Reading a nanobody interface with a bacterial dTTP/UTP pyrophosphatase

Target, a bacterial dTTP/UTP pyrophosphatase: MDSVVPRIVLASSSPRRKMLLHQLDIPFDIRVSEIDETIQGDIPAEEFARRLAFEKAEAIARSLTDTIVIGADTIVVDERGILGKPQHEQEAFQMLQRLSGKVHRVITGVAVISTYLPQNALVNHETTQVKIAALSDRDIQCYIHTGEPLDKAGAYAIQGKGAMFVEWIHGCYNNVVGLPLFLLIRMLKNITHSTNMSCGHLLS

Starting nanobody: EVQLVESGGGLVQAGGSLGLSCSASGLIFEDSTFGWYRQAPGKQREFVARIISEYIISYADTVKGRFTISRDNAKNTVYLQMNSLKPEDTAVYYCSSVTRDGSDYWGQGTLVTVSS

Predicted starting complex, target first:
Amino acid sequence: MDSVVPRIVLASSSPRRKMLLHQLDIPFDIRVSEIDETIQGDIPAEEFARRLAFEKAEAIARSLTDTIVIGADTIVVDERGILGKPQHEQEAFQMLQRLSGKVHRVITGVAVISTYLPQNALVNHETTQVKIAALSDRDIQCYIHTGEPLDKAGAYAIQGKGAMFVEWIHGCYNNVVGLPLFLLIRMLKNITHSTNMSCGHLLS
Amino acid sequence: EVQLVESGGGLVQAGGSLGLSCSASGLIFEDSTFGWYRQAPGKQREFVARIISEYIISYADTVKGRFTISRDNAKNTVYLQMNSLKPEDTAVYYCSSVTRDGSDYWGQGTLVTVSS
């Protein structure tokens, strides 16, 4: 019994996630909707990333049929809590001082929602430890001057000029970039299997 | 062997309340997503409510504000509290689960009849 090849939508405008998903050689469209990303209450960091990933996907899936929708959300976390995207250069400076010389965690929540009947959803997360080298105030100021930190969680990018500051990682590299491809592939395989579909581009 | 067993179905008058339970065995309960689906005679099965964790819960628009899904990890049980019931809520209600590896399982269903 042959399964239908699924239509896939990425619920993210992130250029990095688009590029990463393209590596899987899977056709997809992009759709985005605004959701409330404020931290509420005493939610564990992993659950927060998972919730935002799910809400991004669900917001798009609500208006679609016969589609698999992928949501993702990436946060940077240390012992003091979650670091978001800096609003200004001063905040970026404070974030980089905070991460300097220490190990922090990058957590990406991933949601995969099938709108095939009956609807189904899978939600998970990936965590990677990242060590930032000790940075002087001058190092931080020079990096901020490049403009790179201002649209990045934790005020740095591992693929960009910030690569010079990442001493090591333990875990999934693509998770730190913004989309843990190994986890995503397993989730896509599972959701298509449970909806009786085949995806000729996914590993068996 | 994974088993999902629904209970609590029955006949209720419009405006009334009914609580459904789903006992799960043979899976890692804490790692599983649970949901309730329903199927009215002559219609396709439709989503009602989903609980991924105590922090991540969603509802179909038709039941939002009237139905509440919850879980008790100690009892390996999922609940659906249905309030302000309408004749349109008449259906067979199915418990479902999706385990961490994406495998999905279904119960055999429990009938809910809402009389006007």

The site combines a helical face of the target (E47, R50, R51, F54, E58), a neighbouring loop (I43, P44), a loop-and-strand stretch (P118 to N124) and a helix carrying N190, H193 and S194. The binder's CDR2 lies along the helical face, its framework meets target P118 and Q119, and its CDR3 reaches N190. Numbering is sequential along each chain, not by an antibody scheme.

All structures and effects here are computed, and none has been confirmed by experiment. Each variant adds mutations to the best binder so far, the incumbent, which stays unless it is beaten.

Problem. What happens to binding in the S53N variant?

Solution. It likely goes down. Binder S53, in CDR2, hydrogen-bonds to target E47, and so does asparagine. The contacts do not explain the loss, though the shorter serine may make that bond more comfortably.

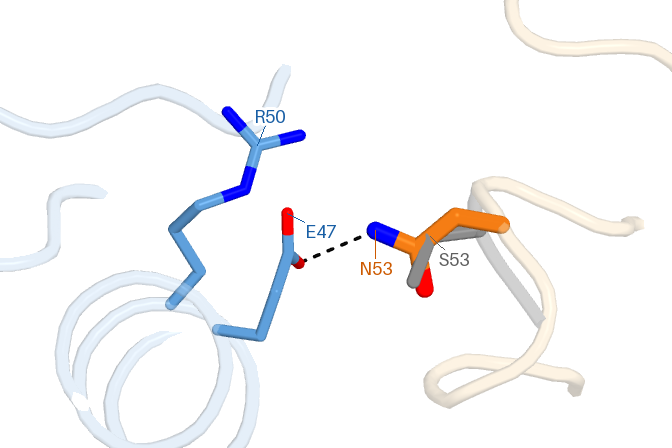
S53N near target E47 and R50, with the old side chain gray, the new one orange and target residues blue. In every panel, a dashed line is a polar contact in that particular model; a bond that most other predictions lack is treated as absent in the text.

Problem. Is binding gained or reduced with I52R, Y55D, S58Y and T99S?

Solution. Greatly reduced, by prediction, with no reliable pose. In the incumbent's CDR2, I52 rests on target F54 and V123, Y55 covers target I43, P44 and E47, and S58 sits against target F54 while hydrogen-bonding to E58. Binder T99, in CDR3, only grazes target L122. Charge at packing positions and bulk at 58 are plausible problems, but their effects cannot be separated.

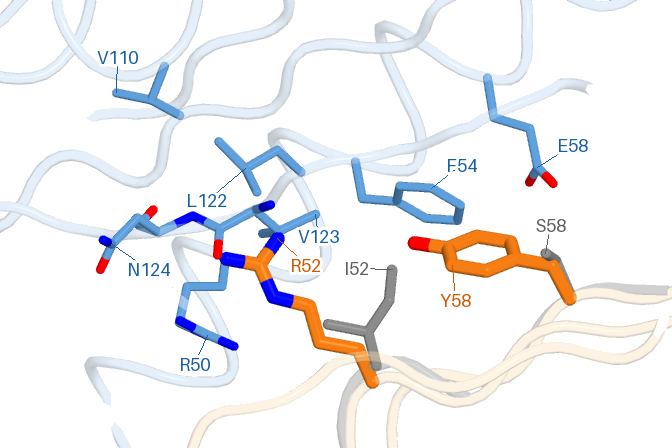
S58Y and I52R laid onto the incumbent's pose, near target F54, E58 and V123.

Problem. Sort the variant with S53Q, Y55Q, G102N and D104N into one of three bins: stronger binder, weaker binder, or no change.

Solution. Much weaker predicted binder, and its placement is uncertain. It alters both CDR2 residues that meet target E47. In CDR3, the original G102 only brushes target L122, N190 and S194, and D104 brushes N120 and S194. No single mutation can be blamed.

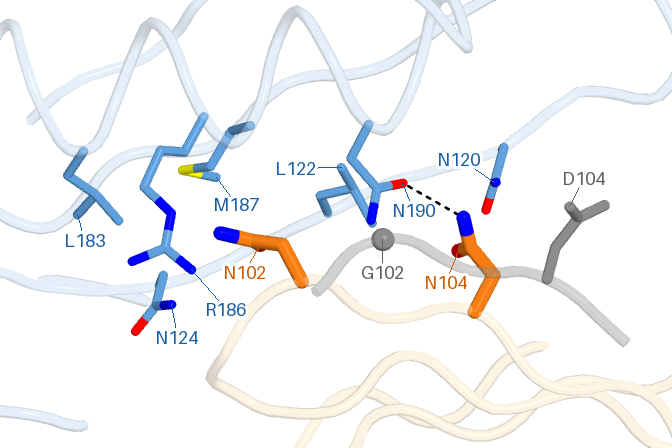
G102N and D104N near target N120, L122 and N190.

Problem. Could you help me understand how V98L affects recognition of the target?

Solution. Predicted recognition improves. Binder V98, in CDR3, scarcely reaches target N120, A121 and L122, whereas leucine packs against N120 and L122. The extra carbon probably closes a gap beside the strand. The backbone of binder R100 also gains a hydrogen bond to target N190. This variant becomes the incumbent.

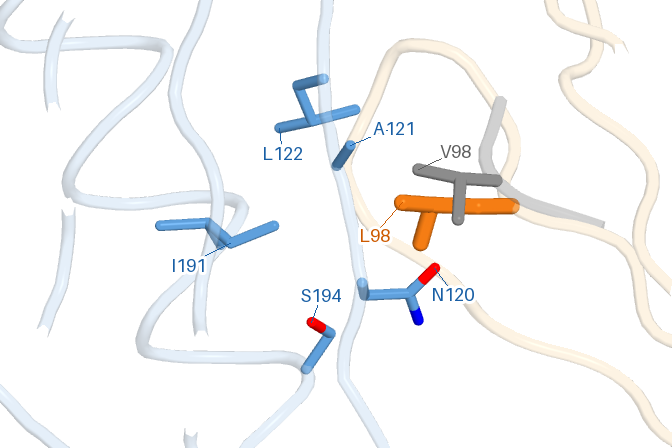
V98L near target N120, A121 and L122.

Problem. What happens to binding with R50V, I52R, S53P and L98Y?

Solution. It likely falls sharply, and no convincing complex emerges. Binder R50, in CDR2, had hydrogen-bonded to the target's Q119 backbone and lain against N120 and A121. Valine cannot make that bond, nor can proline replace the hydroxyl that binder S53 offers target E47. The packing residues I52 and L98 change too, so the cause stays open.

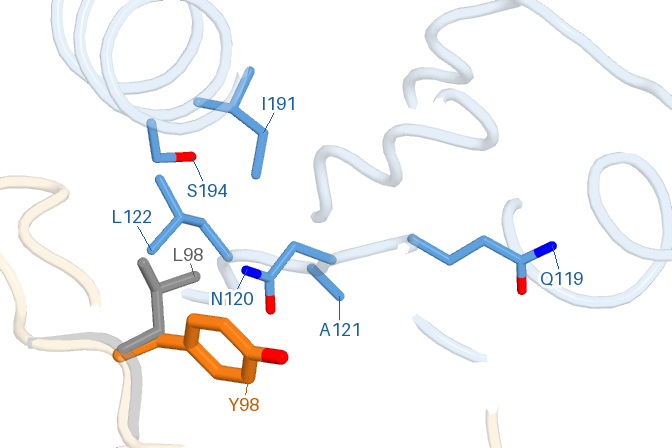
L98Y laid onto the incumbent's pose, near target N120, A121 and L122.

Problem. Is binding gained or reduced with Y55G, S58G, D101Y and D104E?

Solution. Predicted binding is heavily reduced, again without a trustworthy pose. The glycines remove the ring covering target I43 and P44 and the hydroxyl that bonds to target E58, and may loosen CDR2. The replaced CDR3 aspartates had only slight contacts, but could also matter.

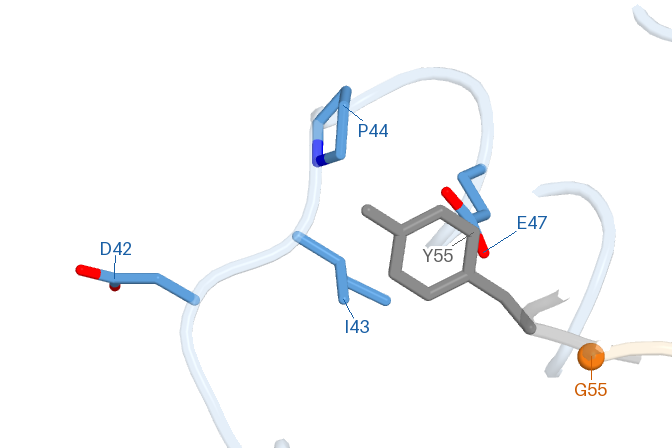
Y55G near target D42, I43, P44 and E47.

Problem. Where does D101S belong: stronger binder, weaker binder, or no change?

Solution. Much weaker binder, as modelled. In this incumbent, D101 of CDR3 merely grazes target N190, and serine does the same. The contacts offer no explanation for so large a drop.

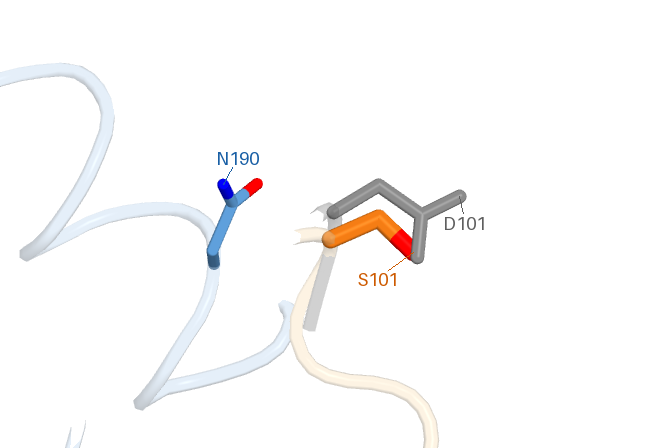
D101S near target N190.

Problem. How do T33W, Y55K, S58H and L98N affect recognition?

Solution. Predicted recognition looks essentially the same, but the pose differs. Binder T33, in CDR1, barely met target A121, while tryptophan lies against L122, L183, R186, M187 and N190. Binder H58 trades target F54 and E58 for L122 and V123, bonding to the V123 backbone. Binder N98 hydrogen-bonds to target R186 and rests on N190, and binder K55 only skims target R50. The new contacts seem to offset the lost ones, and the incumbent stays.

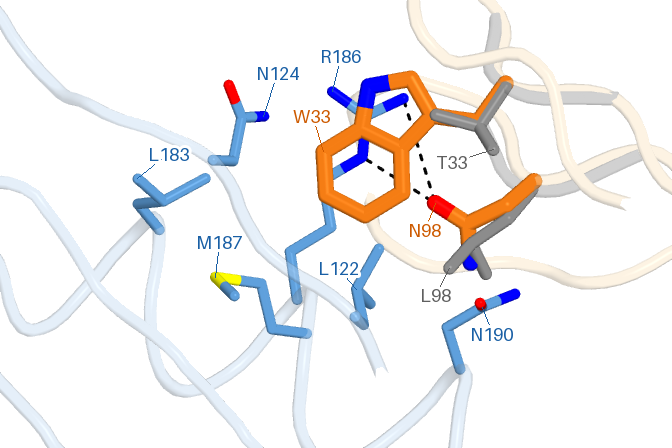
T33W and L98N, with the old binder laid onto the new pose, near target L122, R186, M187 and N190.

Problem. What happens to binding in the S58A variant?

Solution. It likely goes down a long way. Alanine still packs against target F54 but loses the hydrogen bond to target E58. Only a hydroxyl has been removed, which suggests that this bond is important to the pose.

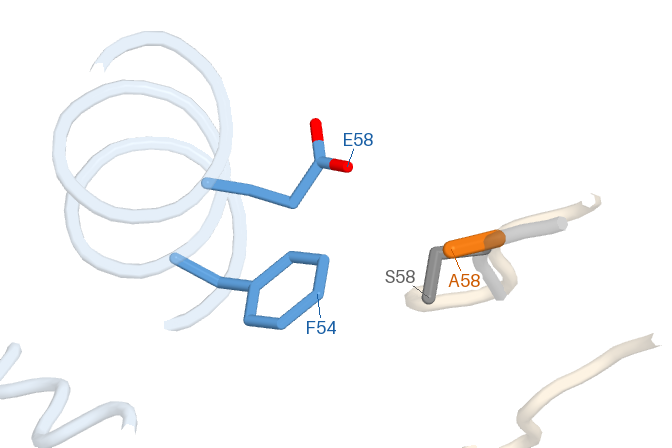
S58A near target F54 and E58.

Problem. Is binding gained or reduced with R50K, I56V, D101S and D104E?

Solution. Strongly reduced in the prediction, with no dependable pose. Lysine may not reproduce binder R50's bond to the target's Q119 backbone, and valine shortens the CDR2 side chain lying on target R50, R51 and F54. However, D101S is costly alone, so the other mutations cannot be judged.

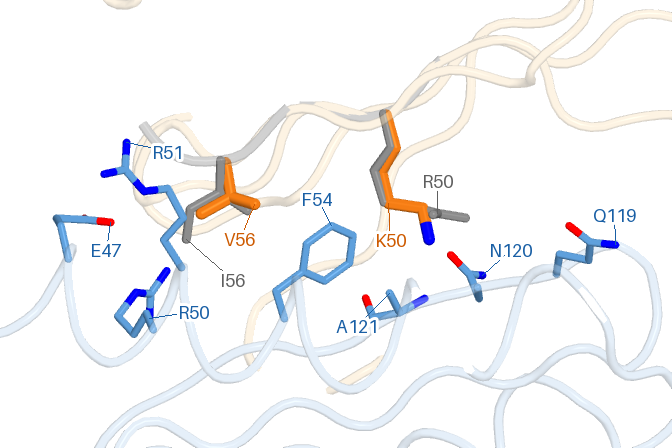
I56V and R50K laid onto the incumbent's pose, near target R51, F54, Q119 and N120.

Problem. Sort S58K: stronger binder, weaker binder, or no change.

Solution. Much weaker predicted binder. Lysine forms a salt bridge with target E58, but it gives up the packing on F54 and brings its positive charge close to target R62. Together with S58A, this suggests a spot suited to a small, uncharged hydrogen-bond donor.

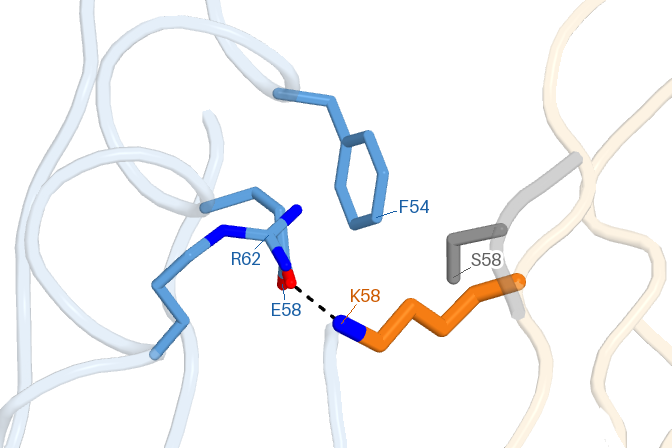
S58K near target F54, E58 and R62.

Problem. What does L98M do to recognition of the target?

Solution. Predicted recognition suffers. Methionine packs against target N120 and L122 just as leucine does, so the contacts leave the difference unexplained. Leucine may fit best because it reaches farther than valine and is less flexible than methionine.

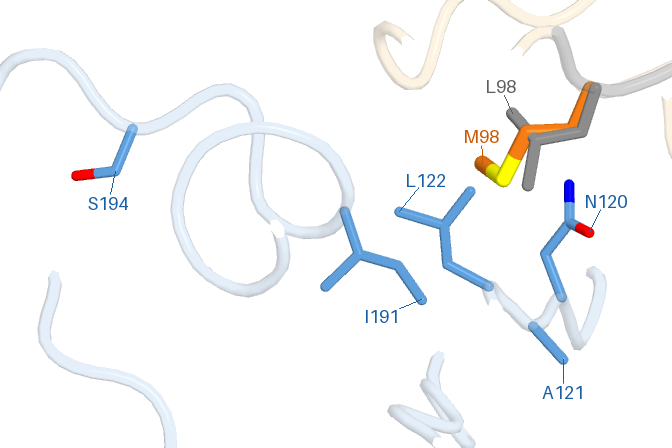
L98M near target N120, A121 and L122.

Problem. What happens to binding in the Y55E variant?

Solution. It likely drops steeply, and the binder can no longer be placed with confidence. Tyrosine spreads its ring over target I43, P44 and E47. Glutamate offers less packing surface and would put a negative charge near target E47, and either could explain the loss.

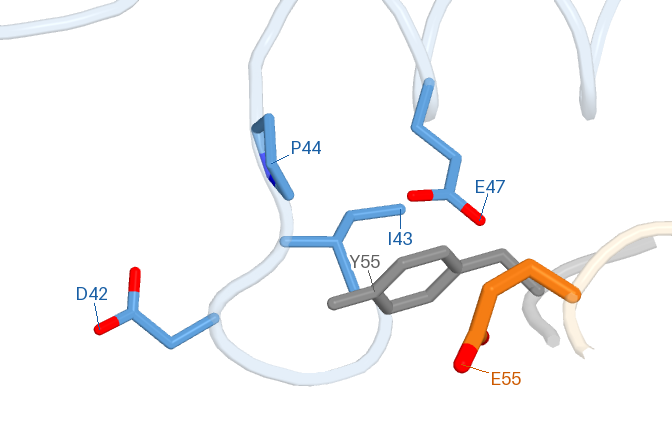
Y55E near target D42, I43, P44 and E47.

Problem. Is binding gained or reduced with R100E?

Solution. Gained, according to the prediction. This CDR3 position keeps its backbone hydrogen bond to target N190, and glutamate adds a hydrogen bond to target N124. That bond, or the reversed charge, may account for the gain. R100E joins V98L in the incumbent.

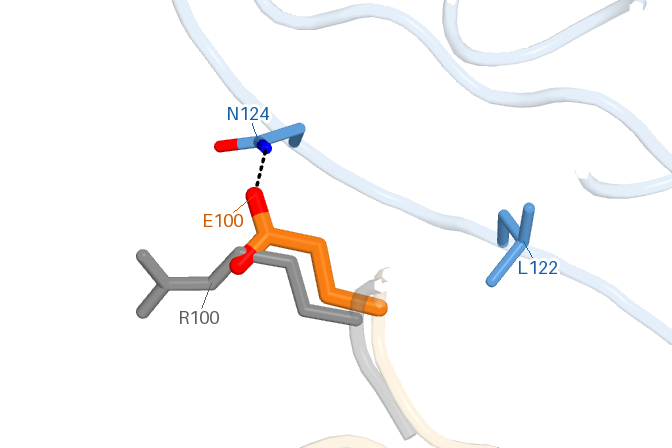
R100E near target L122 and N124.

Problem. Which bin takes S103D: stronger binder, weaker binder, or no change?

Solution. No real change is predicted. Binder S103, in CDR3, has no lasting target contact, and aspartate only brushes target H193. Binder framework residue F47 also comes to rest on target Q119, but the variant does not displace the incumbent.

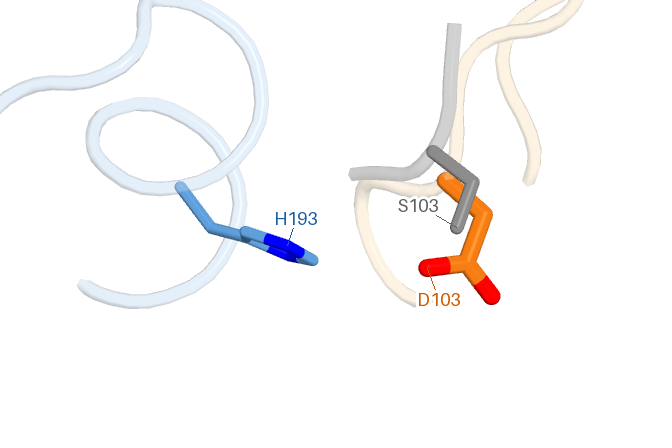
S103D near target H193.

Problem. Could you explain the effect of D101L on recognition?

Solution. Predicted recognition suffers. Leucine, like aspartate, barely reaches target N190. Since serine also fares worse here, aspartate may help through its charge or the shape of the loop, although the contacts show no cause.

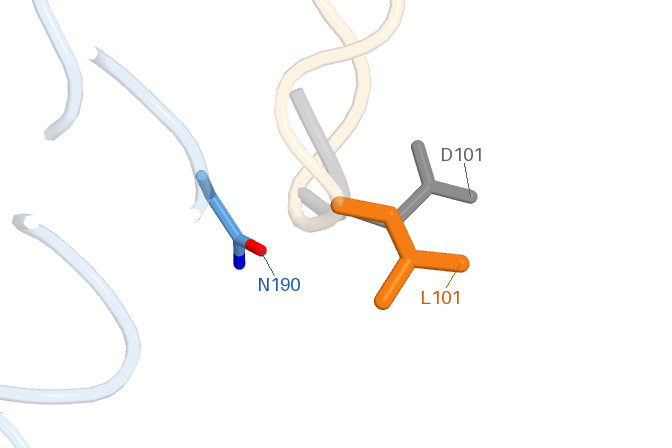
D101L near target N190.

Problem. What happens to binding with S32V, D101L, S103D and D104N?

Solution. It likely goes up. Binder D103 now hydrogen-bonds to target H193, and binder F47 packs against target Q119. Binder L101 grazes target N190 and H193, binder N104 adds a light touch on target P118 to those on N120 and S194, and position 32, in CDR1, still has no steady contact. Alone, D101L is unfavorable and S103D neutral, so the gain depends on the untested single changes or on the combination. All four pass into the incumbent.

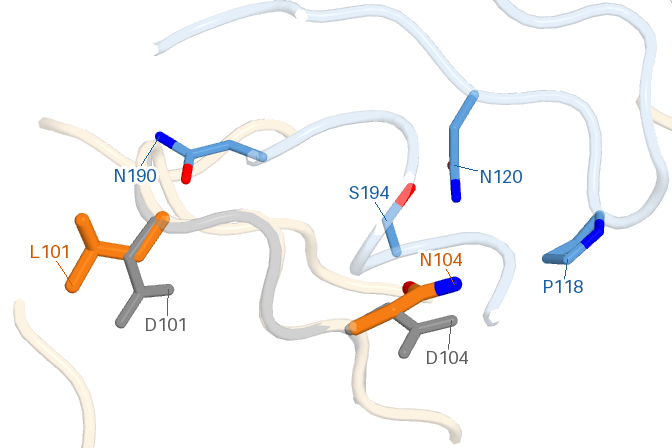
D104N and D101L near target P118, N120, N190 and S194.

Problem. Is binding gained or reduced with L101M?

Solution. Neither; predicted binding is about the same. Methionine skims target R186 as well as N190 and H193 but, like leucine, packs firmly on nothing. The incumbent keeps L101.

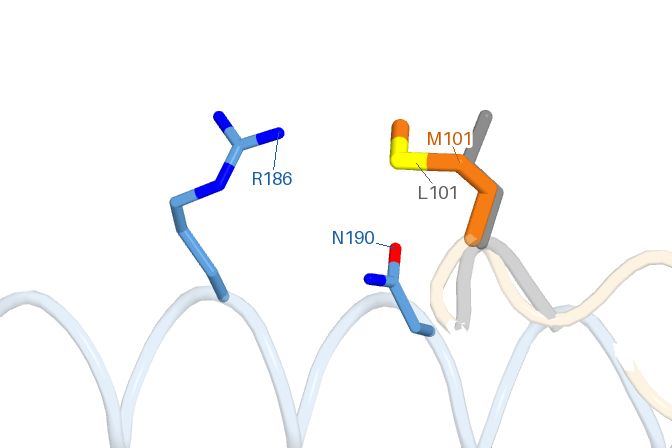
L101M near target R186 and N190.

The best design overall carries S32V, V98L, R100E, D101L, S103D and D104N. It is predicted to bind far better than the starting nanobody, with a confidently modelled interface.

Final nanobody: EVQLVESGGGLVQAGGSLGLSCSASGLIFEDVTFGWYRQAPGKQREFVARIISEYIISYADTVKGRFTISRDNAKNTVYLQMNSLKPEDTAVYYCSSLTELGDNYWGQGTLVTVSS

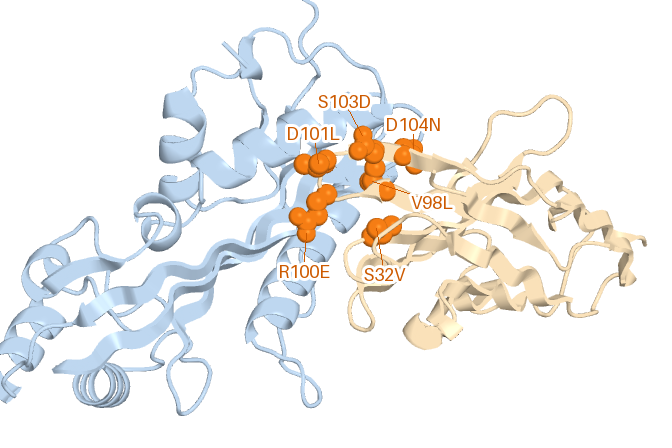
The final complex, with the target pale blue, the binder pale orange and side chains that differ from the start as orange spheres.

Against this target, the predictions favor keeping the CDR2 contacts. Binder Y55 supplies a ring for target I43 and P44, while serines at 53 and 58 supply small hydroxyls for target E47 and E58. Binder I52 and I56 give nonpolar packing on target F54, and binder R50 bonds to the target's Q119 backbone, though these three were never changed alone. Framework residues Y37, Q44, F47 and W106 meet the target's L117 to N120 stretch.

In CDR3, the predictions favor leucine at 98 against target N120 and L122, and glutamate at 100, although only its backbone bond to target N190 persists in the final model. Aspartate at 103 can bond to target H193, but appears in an improved design only alongside other mutations.

In this pose, the predictions argue against asparagine at 53, glutamate at 55, alanine or lysine at 58, and methionine at 98. They also discourage replacing D101 on its own with serine or leucine, however slight its contact looks.